# Mutating a nanobody against a Haladaptatus DUF7344 protein

The target is a DUF7344 domain-containing protein from Haladaptatus.

Target sequence: MDHGLPLSRSFDVLSHYRRRLVLYHLLETFDGAVHHDALAEIIVNETDGMEVTAETHDRAMTSLRHVHFPKLADAGLIESGREENTVRLRTLPTMVERLLDLSSDYEMGTPSRR

Starting nanobody, numbered sequentially rather than by an antibody scheme: QLQLVESGGGLVQPGGSLRLSCEASGFSFRIRAMAWYRQAPGKQRELVAFIVFGGETNYADSVKGRFTISRDNAKNTVYLQMNSLRPEDTAIYYCAKLDLFGGSPEADYWGKGTPVTVSS

All structures and outcomes here are computed predictions, with nothing measured in a lab.

## 1. F53K

The starting nanobody is the first template, the design to beat. Its CDR2 residue F53 rests against the target's helical residues Y24, L27, E28, S104 and M108. Predicted affinity after F53K stands far below the template's, so the template stays. The variant cannot be placed reliably, probably because a charged lysine suits this partly hydrophobic patch poorly.

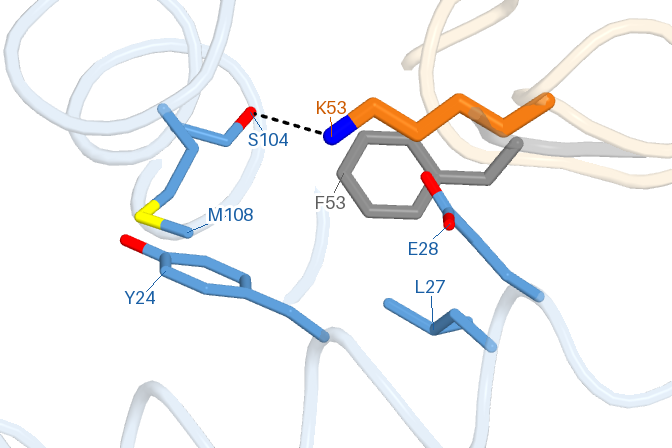
F53K beside target Y24, L27, E28, S104 and M108, with the old side chain gray, the new one orange and target residues blue. Each close-up shows one of several predicted models, with close polar atoms joined by dashes; a bond that most other predictions lack is treated as absent in the text.

## 2. S28F + E56R

Binder S28 in CDR1 touches target E97 and D101, while binder E56 in CDR2 grazes target E28. The pair appears to improve predicted binding greatly and becomes the template.

Binder F28 lies against target R98 and D101, and binder R56 hydrogen-bonds to the backbone of target E28. Elsewhere some packing is lost, but backbone hydrogen bonds link binder R30 to target D101 and binder L100 to target T91. A ring covering more helix could help, as could a positive charge near a glutamate, but their shares cannot be separated.

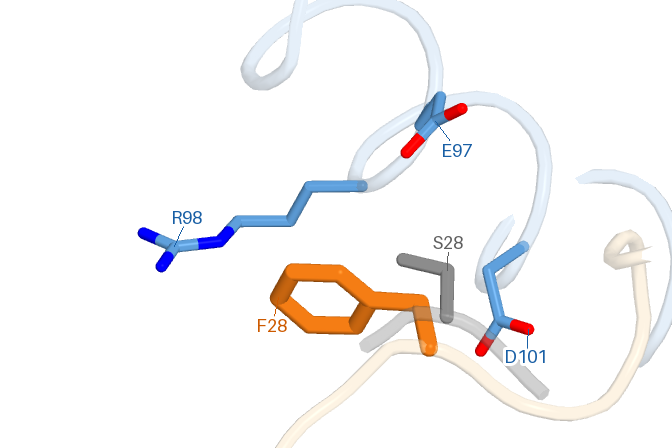
S28F beside target E97, R98 and D101.

## 3. F28W

Binder F28 leans on the target helix at R98 and D101. The modelled effect of F28W on binding is strongly detrimental, so the template stays. Tryptophan keeps both partners and adds target E97. The contacts do not explain the loss, though the larger ring may fit awkwardly.

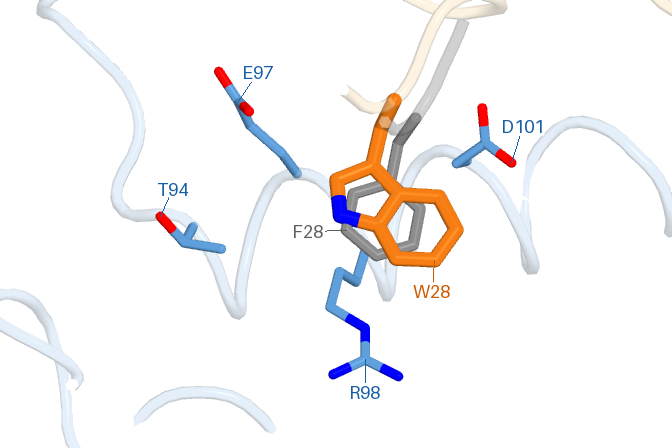
F28W near target T94, E97, R98 and D101.

## 4. I31Y

Binder I31, in CDR1, nestles against target E97, L100 and D101. Placed in the template, I31Y shifts predicted binding sharply for the worse and is dropped. No dependable complex emerges, suggesting too little room for an aromatic ring.

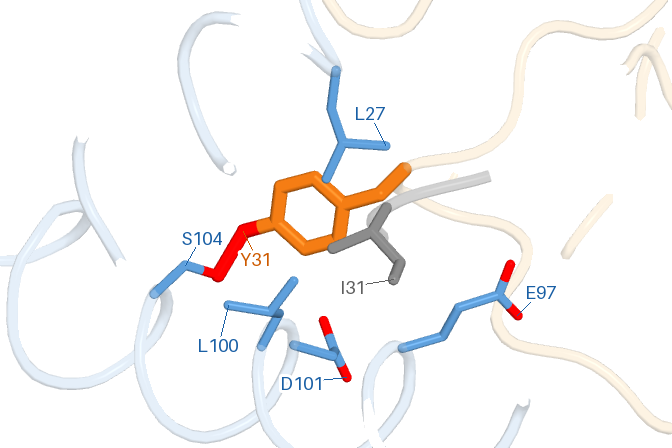
I31Y among target L27, E97, L100, D101 and S104.

## 5. I31W + G54E

This variant changes the same isoleucine along with binder G54, a CDR2 residue that brushes target E28. The short version: much worse predicted binding, and neither mutation is kept. The binder's placement becomes uncertain. Tryptophan may crowd the site and glutamate may repel target E28, but either could be responsible.

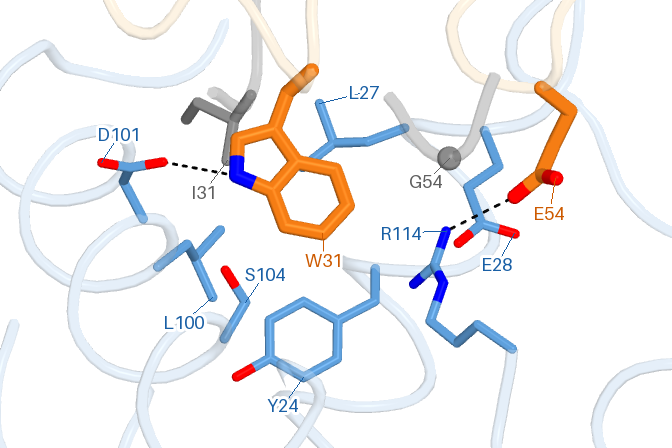
I31W + G54E with target residues including Y24, L27, E28, L100 and D101.

## 6. R30F

Binder R30 in CDR1 has a backbone hydrogen bond with target D101, hydrogen-bonds to target S104 and touches target D105. Computed affinity after R30F falls far below the template's, so arginine stays. No trustworthy arrangement is found, plausibly because phenylalanine offers this acidic stretch neither charge nor side-chain hydrogen bonds.

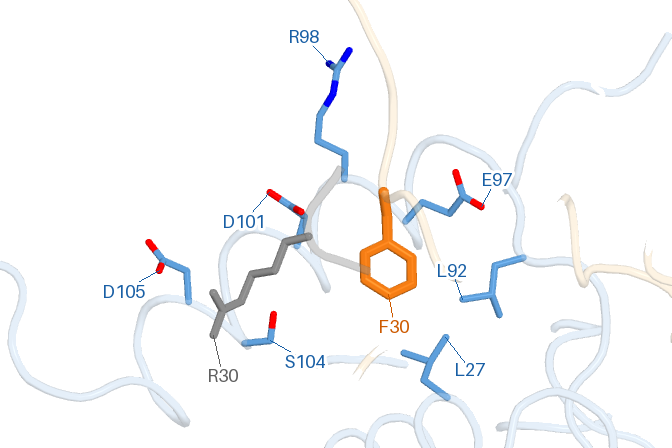
R30F laid onto the template's pose, with target residues including D101, S104 and D105.

## 7. F53Y

Binder F53 still spans target Y24, L27, E28, S104 and M108. F53Y appears to impair predicted binding severely and is set aside. Tyrosine loses target M108 while retaining the other partners. Its hydroxyl may be costly to bury in a site that suits a plain ring.

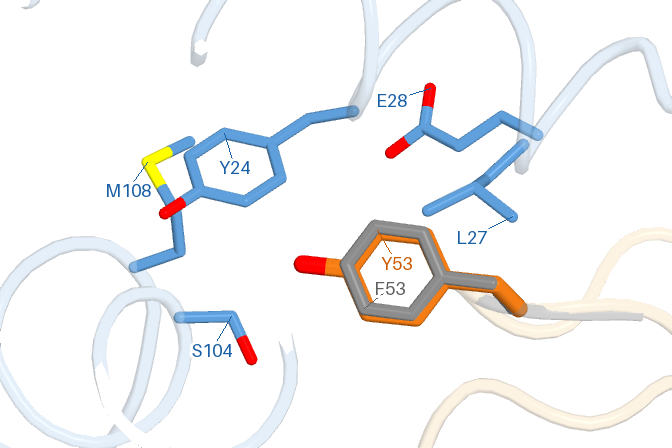
F53Y against target Y24, L27, E28, S104 and M108.

## 8. A33Y

Binder A33, in CDR1, touches F30 on a target loop. The predicted effect of A33Y on binding is very unfavorable, and alanine remains. The complex can no longer be modelled with confidence, perhaps because tyrosine needs space that the loop occupies.

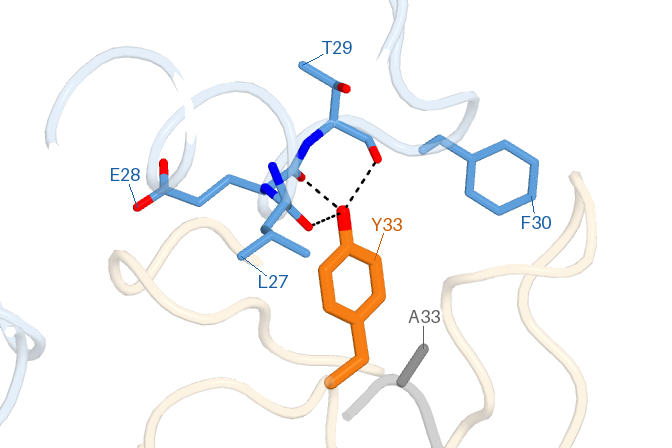
A33Y near target L27, E28, T29 and F30.

## 9. R32N + R56K

Binder R32 in CDR1 forms a salt bridge with target E97, and binder R56 bonds to the backbone of target E28. Together the mutations leave predicted binding about where it was, and the template is unchanged.

Binder N32 hardly reaches target E97, while binder K56 rests on target F30 without the backbone bond. Both mutations may be harmless, or their effects may cancel.

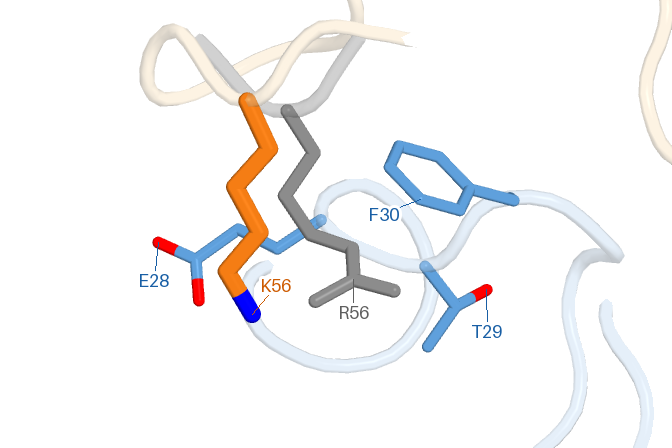
R56K beside target E28, T29 and F30.

## 10. F101S

Binder F101, in CDR3, touches target L89, R90 and T91 in the starting design but has no consistent partner in the template. In short, F101S is predicted to improve binding, and this variant becomes the template.

Binder S101 contacts target R90 and hydrogen-bonds to target T91. Meanwhile target F30 trades binder A33 and L98 for binder F50 and R56. A small polar side chain seems to suit the target's R90–T91 loop better than an unengaged ring.

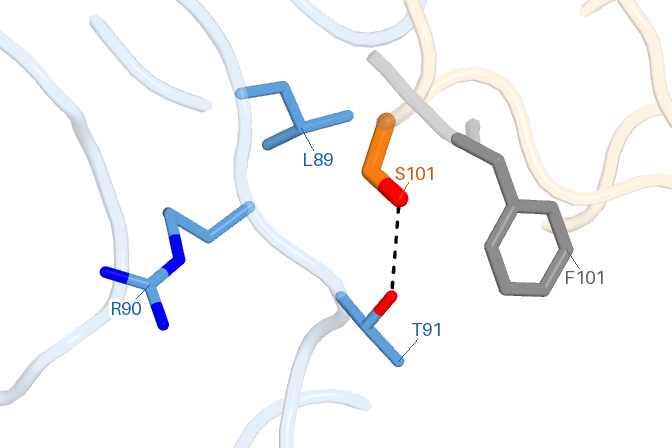
F101S near target L89, R90 and T91, with the old binder laid onto the new pose.

## 11. F53G

Binder F53 keeps its place against target Y24, L27, E28, S104 and M108. Expected affinity after F53G lies far below the template's, and the mutation is discarded. No reliable binding geometry remains. Since glycine adds neither bulk nor charge, the ring's own packing probably matters, though extra loop flexibility could contribute.

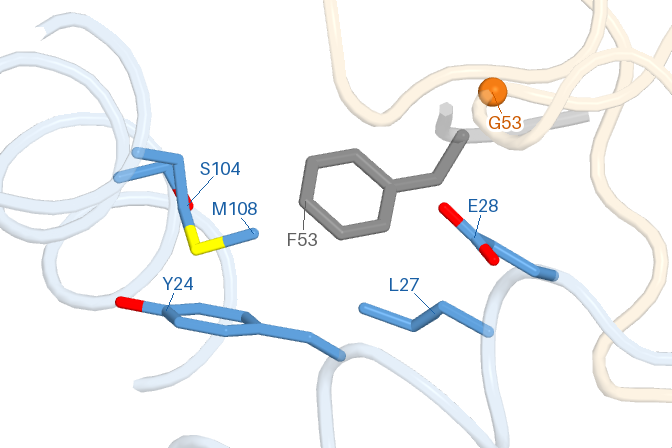
F53G with target Y24, L27, E28, S104 and M108.

## 12. R56L

Binder R56 now touches target F30 as well as bonding to the backbone of target E28. R56L appears to weaken modelled binding greatly, so arginine is retained. Leucine still meets target F30, but its side chain cannot hydrogen-bond. That points to the bond, the positive charge or both as arginine's contribution.

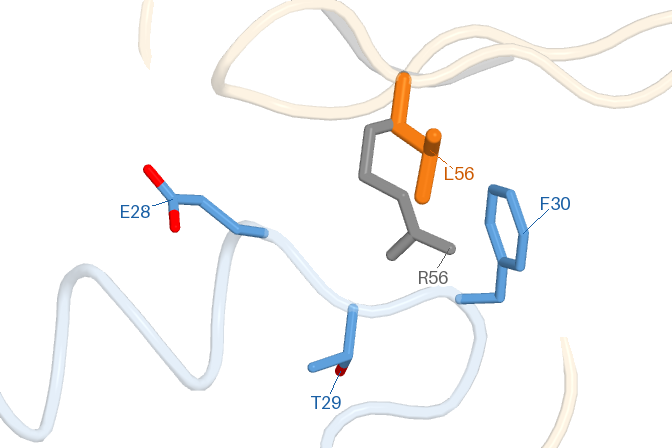
R56L beside target E28, T29 and F30.

## 13. D99T

Binder D99, in CDR3, hydrogen-bonds to target T91. The computed effect of D99T on binding is strongly detrimental, and the template stands. Threonine loses that bond and only skims target F30, while binder S101 loses its contact with target R90. Aspartate may therefore help hold CDR3 against this loop.

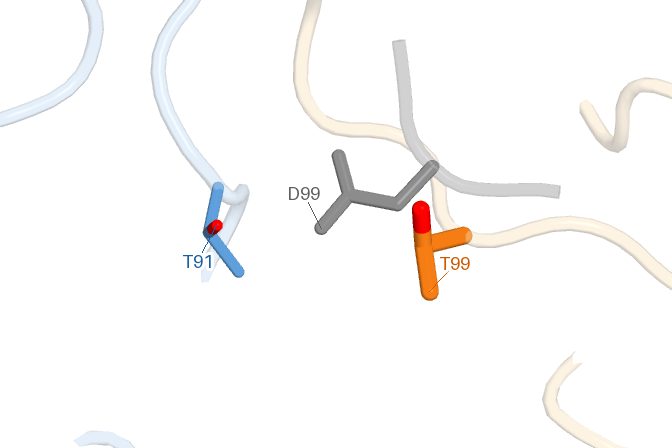
D99T near target T91.

## 14. F28Y

Binder F28 now covers target E97, R98 and D101. In the template, F28Y moves predicted binding steeply downward and is not kept.

Tyrosine gains a hydrogen bond to target R98 but leaves target E97, and the bond between binder D99 and target T91 disappears. As with tryptophan, a side chain larger than phenylalanine may nudge the binder out of position.

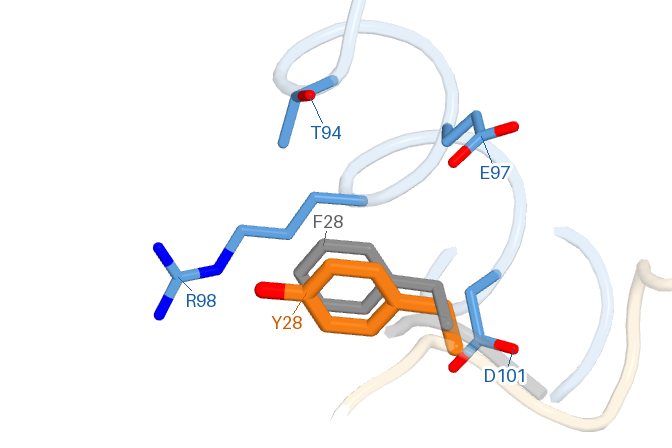
F28Y near target T94, E97, R98 and D101.

## 15. F53W + D99N

Binder F53 occupies the patch around target L27 and M108, and binder D99 bonds to target T91. The verdict: far worse expected binding, so both residues stay. The variant has no convincing position on the target. An oversized ring or the lost charge could be the cause, and the pair cannot distinguish them.

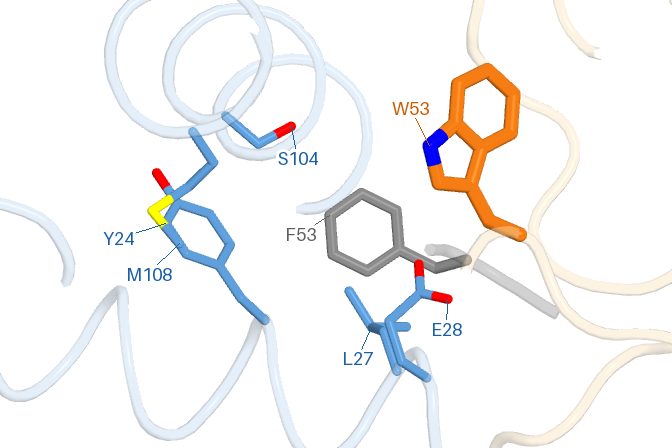
F53W against target Y24, L27, E28, S104 and M108.

## 16. R32N

Binder R32 still makes its salt bridge with target E97. Predicted affinity after R32N stands above the template's, making this the new template.

Asparagine scarcely meets target E97, but binder R30 gains a salt bridge with target D101. Removing one arginine may let its neighbor settle more favorably. This also hints that R56K offsets a gain in variant 9, although the templates differ.

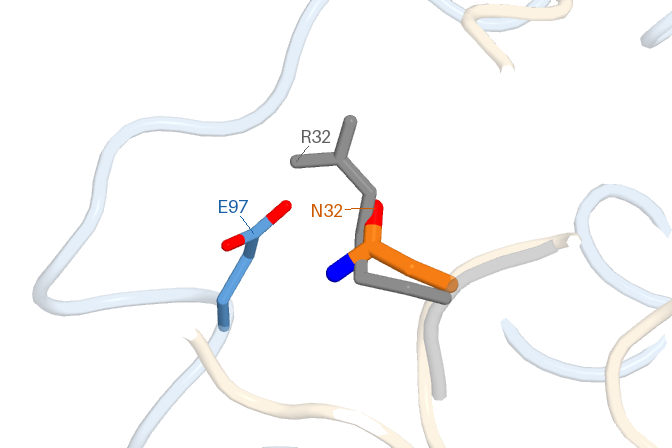
R32N beside target E97.

## 17. F28L + I31V

Binder F28 touches target E97, R98 and D101, and binder I31 touches target L27, E97, L100 and D101. The pair appears to impair predicted binding and is not carried forward.

Leucine keeps the ring's partners, but valine no longer reaches target L27 or L100, and binder R30 loses its salt bridge with target D105. Reduced hydrophobic packing is a plausible cause, though neither mutation is tested alone.

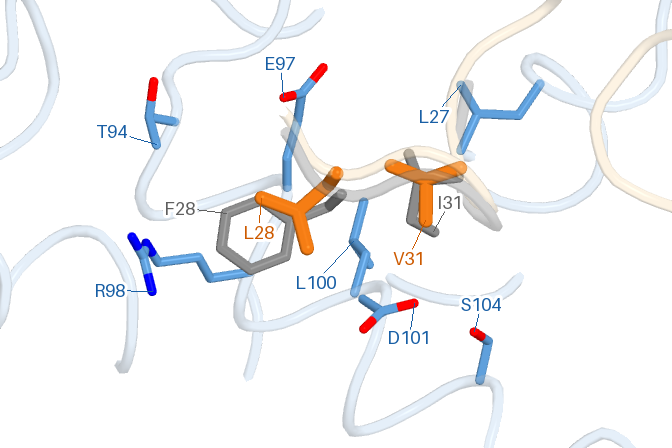
F28L + I31V with target residues including L27, E97, R98, L100 and D101.

## What the predictions favor

The best design carries S28F + R32N + E56R + F101S. Its interface is confidently modelled, and its predicted binding is far better than the starting nanobody's.

Final sequence: QLQLVESGGGLVQPGGSLRLSCEASGFFFRINAMAWYRQAPGKQRELVAFIVFGGRTNYADSVKGRFTISRDNAKNTVYLQMNSLRPEDTAIYYCAKLDLSGGSPEADYWGKGTPVTVSS

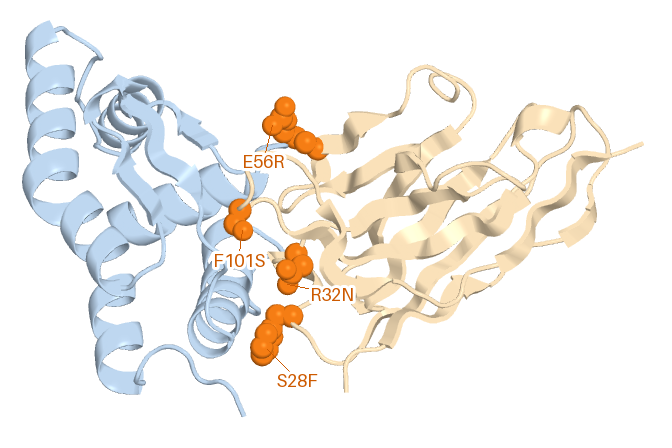
The final complex, with the target pale blue, the binder pale orange and side chains that differ from the start as orange spheres.

Against the target's helices, the predictions favor nonpolar side chains of closely matched size. Binder position 53 prefers phenylalanine on the patch containing target Y24, L27 and M108. Binder 31 prefers isoleucine, reaching target L27 and L100, and binder 28 prefers phenylalanine over target E97, R98 and D101.

Around these, they favor specific polar partners: arginine at binder 30 for target D101 and D105, arginine at binder 56 for the backbone of target E28, and binder D99 and S101 for target T91. Binder F50, V52, R56 and N58 gather around target F30. At binder 32, asparagine fares better than arginine despite giving up a salt bridge.

The predictions argue against larger or hydroxyl-bearing rings at binder 28, aromatics at 30, 31 and 33, leucine at 56 and threonine at 99. At binder 53, they disfavor lysine, glycine and even the added hydroxyl of tyrosine.